Designing a nanobody against a Lactococcus nucleotidyltransferase domain protein

The starting design is a nanobody that sets all three CDR loops against a largely helical face of its target, a nucleotidyltransferase domain-containing protein from Lactococcus. Every structure and outcome here is a model prediction, not an experimental result.

Target sequence: MSVLSMKEIVEKIRPIIKEYQIPEVWIFGSYARNEASENSDIDLVVNSSDIDDYAFLFDLEEKIEKVLNRSVDIIEEETLYNKRTPQRERFNTSVRNEMFKLI

Starting design: QVQLVESGGGLVQVGGSLRLSCVVSGSIDFILRMGWYRQAPGKRREMVADIMDDGRTVYAGSVKGRFTISRDNAKKTSYLQMNNVKPEDTGVYYCRLLGLGSYWGQGTQVTVSS

A model of the two together, with the target as the first chain:
Amino acid sequence: MSVLSMKEIVEKIRPIIKEYQIPEVWIFGSYARNEASENSDIDLVVNSSDIDDYAFLFDLEEKIEKVLNRSVDIIEEETLYNKRTPQRERFNTSVRNEMFKLI
Amino acid sequence: QVQLVESGGGLVQVGGSLRLSCVVSGSIDFILRMGWYRQAPGKRREMVADIMDDGRTVYAGSVKGRFTISRDNAKKTSYLQMNNVKPEDTGVYYCRLLGLGSYWGQGTQVTVSS
């Protein structure tokens, strides 16, 4: 397997994103840093009004994993502003600093 | 430099119980999610259970009510309690974590015998 391009990712996930009514999608992690390898996960941030339902997030991850044929990790965008601990805030800040919008 | 080490796998009889542990070592500041996946021979790797740093959990339908995931953040450890195991639970169980990176363990074999 090769590293997916941003164009490939967008093309393959857009039908799913529309189905789930997700208005915005960002990418972070190794893909966003241009450090991805063929075994890298694809890390996404999504903005959704149905964000408290962890089962919803898992269902979305599975759908996207099937079309990309890669492991996918999805973070709810609003949780990147939770300041529960210094460690969580450092994580949140790191994601916000490197993420960029795909959709 | 981040390593995930699974333990607790082995042989277990149908209806029995088994507890898997995953210890995270190395330089990691924050673990957002810890999960357990499994792969049976000839099948795709599938999610079994996942737990967030805030305690929210999700389970595969096939294990709901029988398996329980938990985590100890101070020890950087996750646990999978497997109760009332069935033959279809046989497979290699992989620990996973998500922080700023994503990491996988090497897997531990669980075999359910009748």

Numbering runs sequentially along each chain, not by an antibody scheme. CDR1 lies against target Phe91 and its neighbours, CDR2 covers target Tyr54 and Phe58, and CDR3 reaches target Asp41 and Asp73. Each step makes two swaps in the binder that is the running best at that point.

Step 1 makes Asp29Asn in CDR1 and Asp50Glu in CDR2. Asp29 forms a salt bridge with target Arg90, and Asp50 hydrogen-bonds to target Tyr54. The variant, modelled in complex with the target, is seemingly a weaker binder, and is set aside. Neutral Asn29 loses the bridge, while the longer Glu50 gives up the hydrogen bond and brings its charge near target Glu61, a likely repulsion.

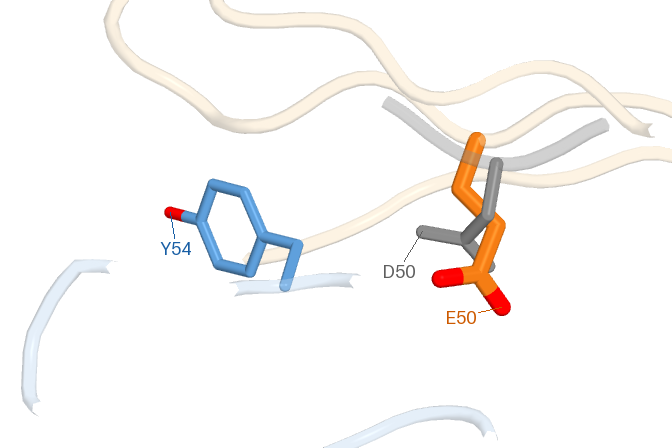
Asp50Glu beside target Tyr54, with the old side chain gray, the new one orange and target residues blue. Each close-up shows one of several predicted models, with close polar atoms joined by dashes; a bond that most other predictions lack is treated as absent in the text.

Step 2 makes Leu98His and Leu100Arg in CDR3. Leu98 rests against target Asp73, and Leu100 against target Phe91 and Ser94. Relative to the running best, the pair is predicted to make the interaction stronger, and both swaps are carried forward. His98 hydrogen-bonds to Asp73, plausibly suiting a carboxylate better than leucine does. Arg100 keeps the Phe91 contact, although it lies near the like charge of target Arg33.

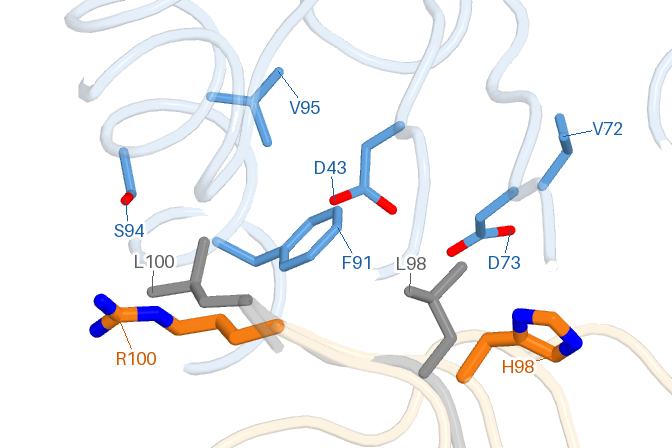
Leu98His and Leu100Arg with target Asp73, Phe91 and Ser94.

Step 3 makes Phe30Leu and Arg33Gly in CDR1. Phe30 packs against target Gln87, Arg88 and Phe91; binder Arg33 bonds to target Tyr54, Glu61 and Asp73. In the model, the variant looks like a far worse binder than the running best, and is dropped. Leu30 keeps the same neighbours but Gly33 holds nothing, so the missing arginine is the more visible cause.

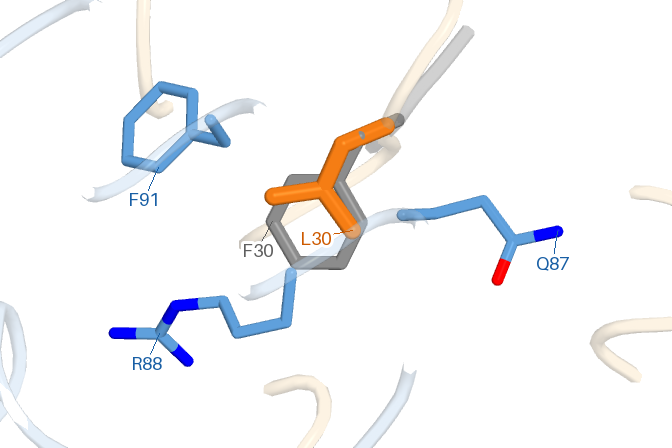
Phe30Leu with target Gln87, Arg88 and Phe91.

Step 4 makes Asp29Ala and, in CDR2, Arg56Trp. Asp29 pairs with target Arg90, while Arg56 lies on target Tyr54 and pairs with target Glu76. The change is computed to be strongly affinity-reducing, and is not kept. Neither new residue makes a steady contact, the pose shifts, and the binder's hydrogen bonds to Tyr54 disappear. The lost salt bridges may have helped orient the binder.

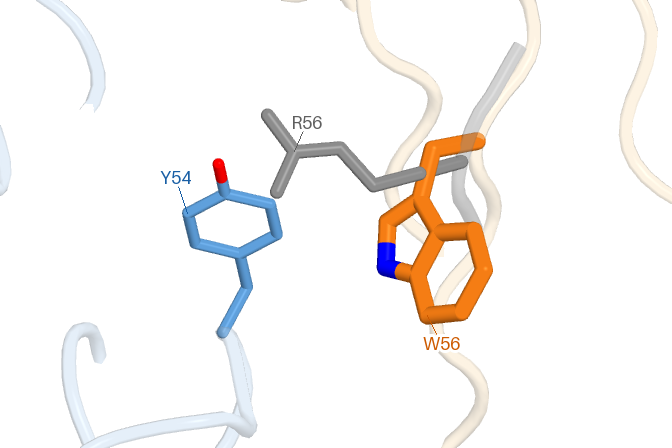
Arg56Trp near target Tyr54, with the old binder laid onto the new pose.

Step 5 makes Asp53Ser and Arg56Asp in CDR2, where the old residues form salt bridges with target Arg88 and Glu76 respectively. Once these are made, the binder is predicted to grip far more loosely, so the running best stands. The model cannot place the variant reliably, leaving no contacts to interpret. Removing one charge and reversing another that faces a glutamate is a plausible cause.

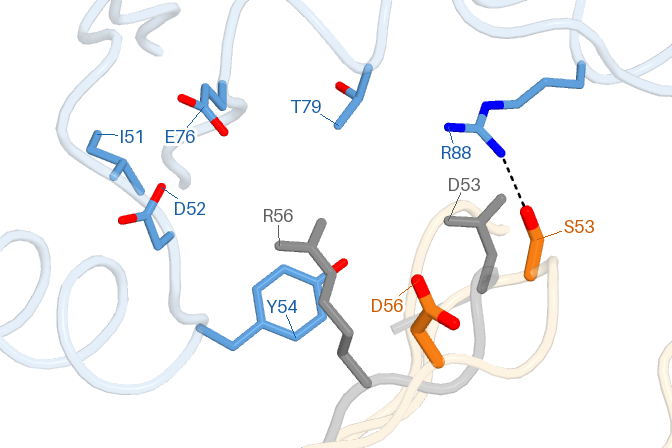
Asp53Ser and Arg56Asp with target Tyr54, Glu76 and Arg88.

Step 6 makes Leu32Phe in CDR1 and Asp54Tyr in CDR2. Leu32 sits against target Ile75 and Phe91, and Asp54 only grazes target Arg84. The swaps are expected to weaken binding, and are discarded. Phe32 extends to target Asp73 and binder Tyr54 leans on Arg84. These added contacts do not explain the decline, though a nonpolar ring may be a poor neighbour for Asp73.

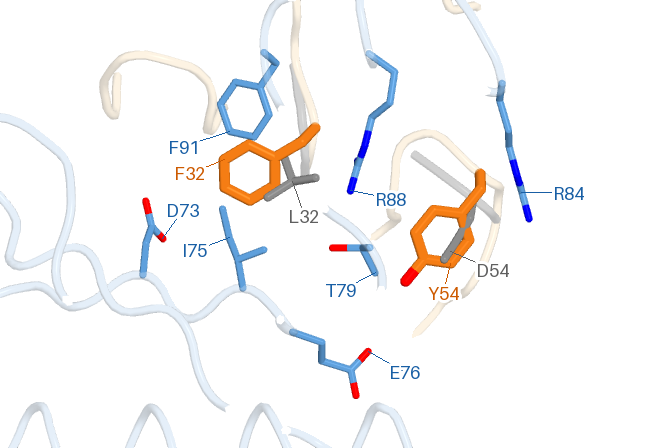
Leu32Phe and Asp54Tyr with target Asp73, Ile75, Arg84 and Phe91.

Step 7 makes Leu32Arg and, in CDR2, Met52Ile. Leu32 touches target Ile75 and Phe91, and Met52 touches target Tyr54. Modelled with the target, the variant is seemingly a stronger binder, and it becomes the running best. Arg32 keeps both packing contacts and adds a salt bridge to target Asp73, while Ile52 stays on Tyr54. Arginine probably fits because its hydrocarbon stem covers nonpolar surface as its tip reaches the acid.

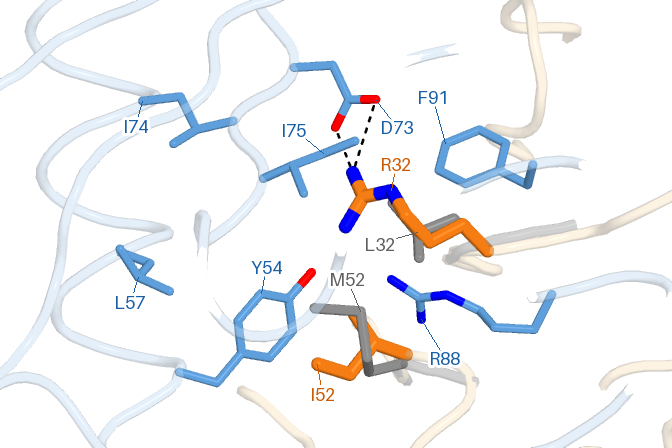
Leu32Arg and Met52Ile with target Tyr54, Asp73, Ile75 and Phe91.

Step 8 makes Val58Asn in CDR2 and Arg100Lys. Val58 packs against target Tyr54, Ala55 and Phe58. Arg100, still on target Phe91, now also bonds to target Ser94 and Glu98. Relative to the running best, the predicted interaction is weaker, and neither swap stays. Asn58 loses Ala55 and puts a polar group on a nonpolar patch. Lys100 finds no stable partner, suggesting that charge alone cannot replace arginine's flat, hydrogen-bonding head.

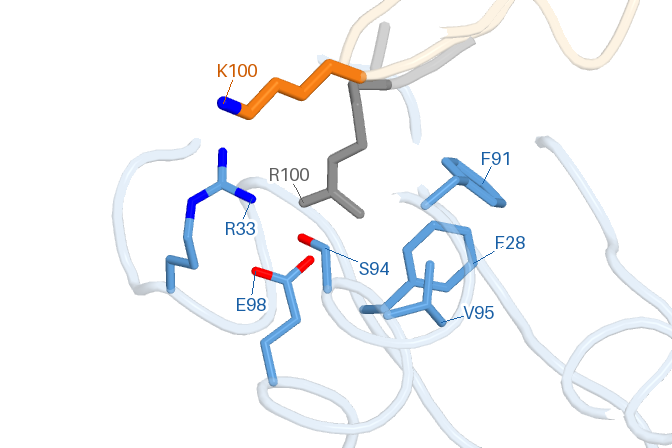
Arg100Lys with target Phe91, Ser94 and Glu98.

Step 9 makes Asp50Thr and Asp53Gln. Asp50 hydrogen-bonds to target Tyr54 and touches target Phe58; Asp53 pairs with target Arg88. The modelled variant looks like a much worse binder, and is set aside. Thr50 retains only Phe58, and Gln53 reduces the salt bridge to a hydrogen bond. Binder Arg33 also releases Tyr54, hinting that Asp50 supports a wider polar network.

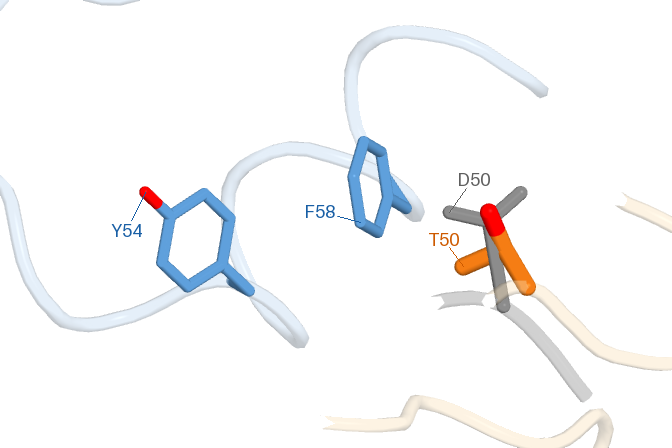
Asp50Thr with target Tyr54 and Phe58.

Step 10 makes Asp29Asn and Arg32Leu. Asp29 touches target Gln87 and pairs with target Arg90; Arg32 spans target Asp73, Ile75 and Phe91. For the modelled complex, this is a sharply affinity-reducing change, and the running best is unchanged. Leu32 preserves the nonpolar packing and Asn29 just brushes Gln87, so the two missing salt bridges are the likely cost.

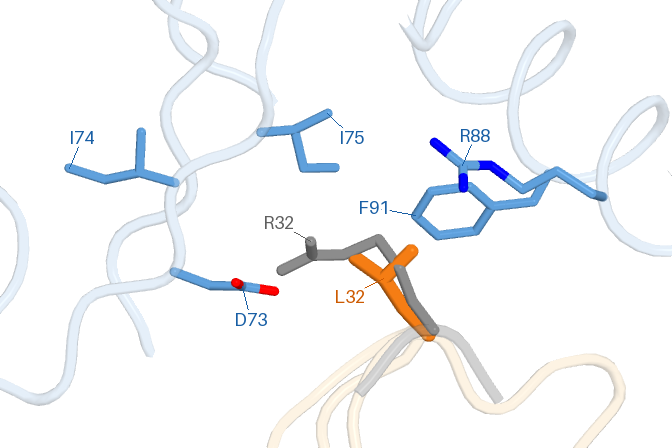
Arg32Leu with target Asp73, Ile75 and Phe91.

Step 11 makes Phe30Leu and Asp54Arg. Phe30 lies against target Gln87, Arg88 and Phe91, whereas Asp54 has no steady partner. With these swaps, the binder is expected to grip much more loosely, and they are dropped. Arg54 presses against target Arg84, probably repelling it, and binder Arg56 loses target Glu76. Leu30 again keeps its neighbours, but the smaller side chain may contribute.

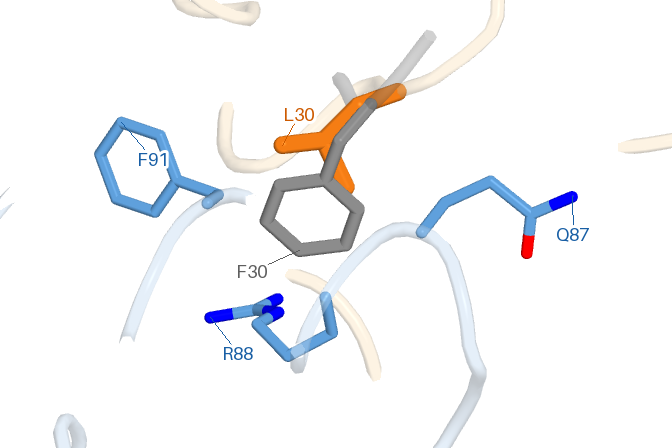
Phe30Leu with target Gln87, Arg88 and Phe91.

Step 12 makes Arg32Leu and Arg56Asn. Arg32 pairs with target Asp73, and Arg56 with target Glu76 while lying on target Tyr54. The pair is expected to weaken binding greatly, and is not kept. Leu32 still packs, now reaching target Arg88 too, but Asn56 makes no lasting contact. The acidic target strand loses both arginine partners, which probably accounts for the drop.

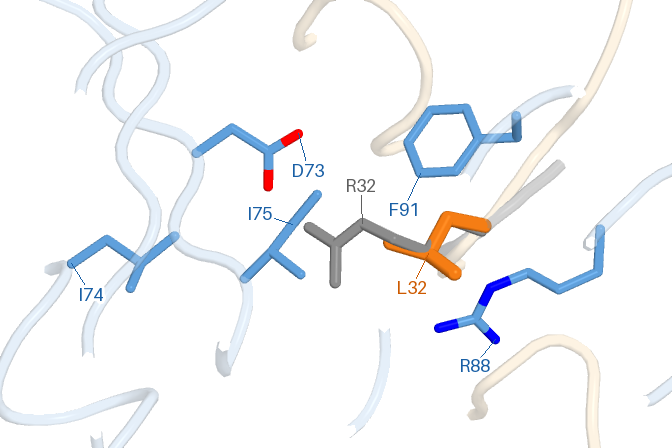
Arg32Leu with target Asp73, Ile75, Arg88 and Phe91.

Step 13 makes Arg56Ile and Arg100Asn. Arg56 engages target Tyr54 and Glu76, and Arg100 engages target Phe91, Ser94 and Glu98. In the modelled complex the variant is seemingly a far weaker binder, and is discarded. Ile56 keeps only the Tyr54 packing, Asn100 holds nothing, and the hydrogen bonds to Tyr54 vanish. Both sites appear to need reach as well as charge.

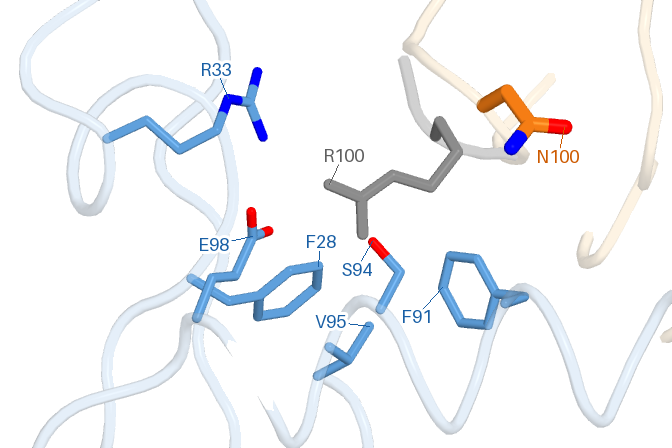
Arg100Asn with target Phe91, Ser94 and Glu98.

Step 14 makes Asp29Ala and Asp54Met. Asp29 contacts target Gln87 and Arg90, while Asp54 is not steadily engaged. The interaction is computed to be weaker than that of the running best, which stays in place. Met54 gains packing against target Thr79 and Arg84, but this apparently fails to repay the salt bridge that Ala29 gives up.

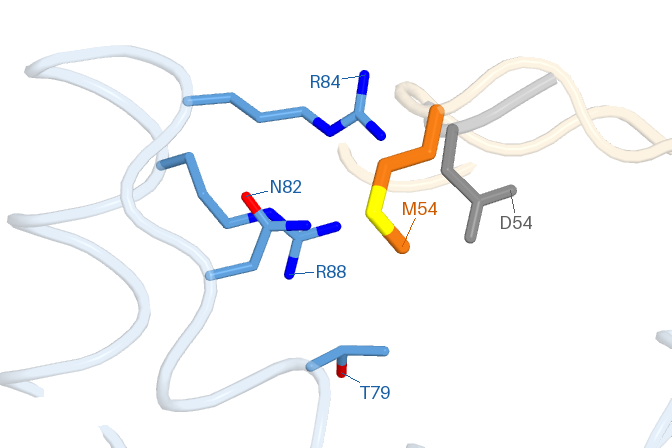
Asp54Met with target Thr79 and Arg84.

Step 15 makes Asp50Tyr and, in CDR3, Arg96Gly. Asp50 hydrogen-bonds to target Tyr54 and touches target Phe58; Arg96 by now only skims target Asp41 and Ser71. The prediction looks far worse for binding, and the variant is dropped. Gly96 touches nothing. Tyr50 packs on both aromatic rings, but the hydrogen bonds from binder positions 33 and 50 to Tyr54 are gone, suggesting that its bulk disrupts the site.

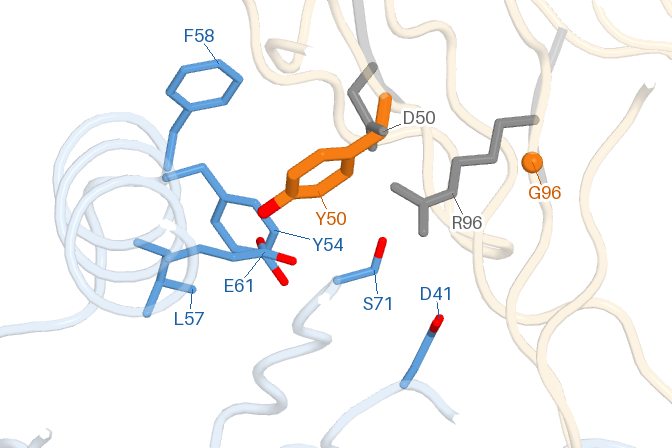
Asp50Tyr and Arg96Gly with target Asp41, Tyr54, Phe58 and Ser71.

Step 16 makes Asp29Tyr and Asp50Tyr, replacing the acids that bond to target Arg90 and Tyr54. This is predicted to be a heavily affinity-reducing change, and is set aside. Tyr29 lies on target Arg90 and Phe91, and Tyr50 on Tyr54, again with binder Arg33 losing its hydrogen bond there. Ring packing seems a poor substitute for these polar links.

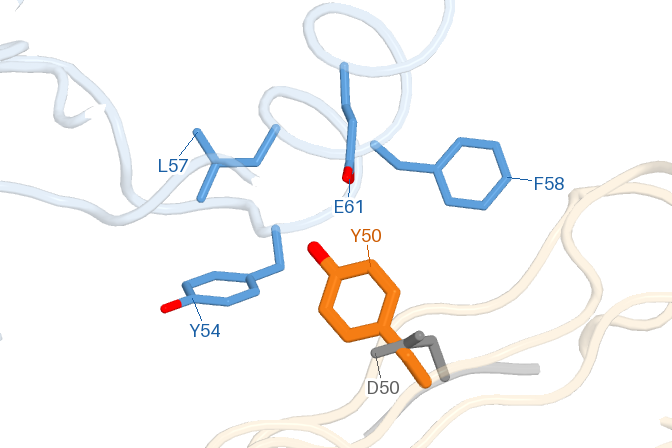
Asp50Tyr with target Tyr54, Phe58 and Glu61.

Step 17 makes Val58Ile and, in CDR3, Gly99Arg. Val58 covers target Tyr54, Ala55 and Phe58, and Gly99 is in faint contact with target Phe91. The resulting binder is predicted to grip far more loosely, and is not adopted. Ile58 keeps valine's partners, but Arg99 merely grazes target Asp41 while Arg100 loses target Phe91, Ser94 and Glu98. Glycine may permit the loop shape that positions Arg100.

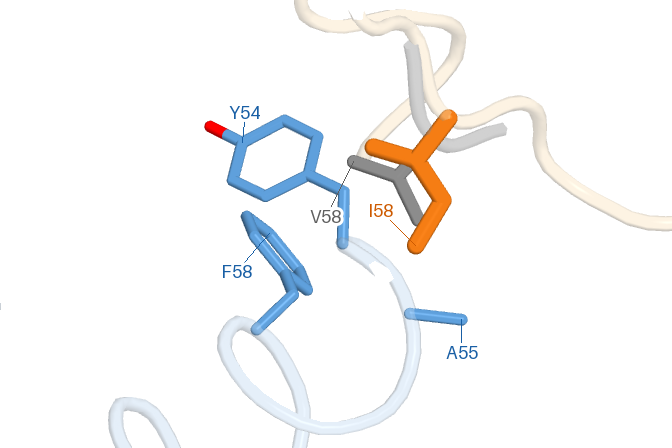
Val58Ile with target Tyr54, Ala55 and Phe58.

Step 18 makes Asp53Tyr and, in CDR3, Ser102Asn. Asp53 pairs with target Arg88, and Ser102 hydrogen-bonds to target Asp41. The swaps are expected to weaken binding substantially, and are discarded. Both new residues hydrogen-bond to and pack against the same partners, but the Arg88 salt bridge is gone and binder Arg100 releases target Ser94. The lost charge pair is a likely cause.

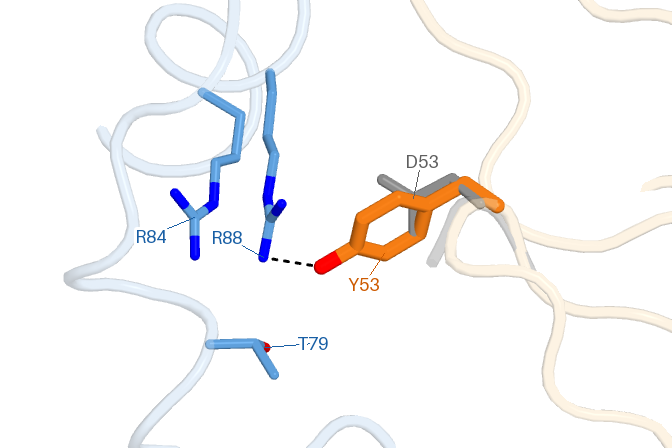
Asp53Tyr with target Thr79, Arg84 and Arg88.

The overall best is the design from step 7, carrying Leu32Arg, Met52Ile, Leu98His and Leu100Arg. It is predicted to bind far better than the start, with a confidently modelled interface.

Final design: QVQLVESGGGLVQVGGSLRLSCVVSGSIDFIRRMGWYRQAPGKRREMVADIIDDGRTVYAGSVKGRFTISRDNAKKTSYLQMNNVKPEDTGVYYCRLHGRGSYWGQGTQVTVSS

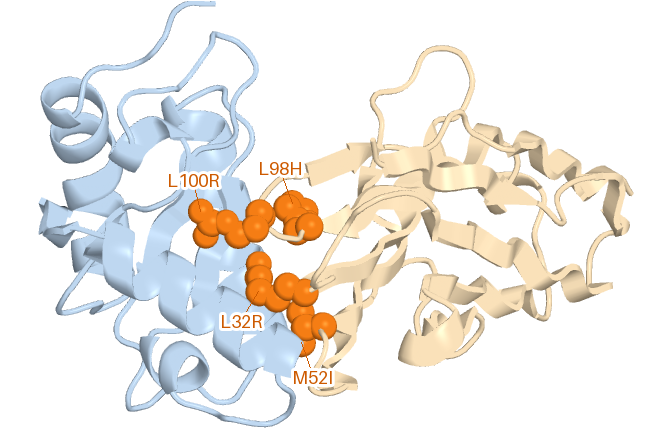
The final complex, with the target pale blue, the binder pale orange and side chains that differ from the start as orange spheres.

Because swaps come in pairs, individual preferences remain inferences. The predictions favor matched charges around aromatic packing. On the binder, that means arginines at 32, 33, 56 and 100, facing target Asp73, Glu61, Glu76 and Glu98, and aspartates at 29 and 53, facing target Arg90 and Arg88. Asp50 suits target Tyr54 as a short hydrogen-bond acceptor. Phe30 packs on target Phe91, while Ile52 and Val58 supply compact nonpolar cover for the Tyr54 and Phe58 patch. In CDR3, the favored arrangement has His98 beside target Asp73, glycine at 99 and Ser102 bonding to target Asp41.

The predictions argue against trading salt bridges for packing, replacing Arg100 with lysine or asparagine, enlarging position 50, and bringing like charges up to target Glu61 or Arg84.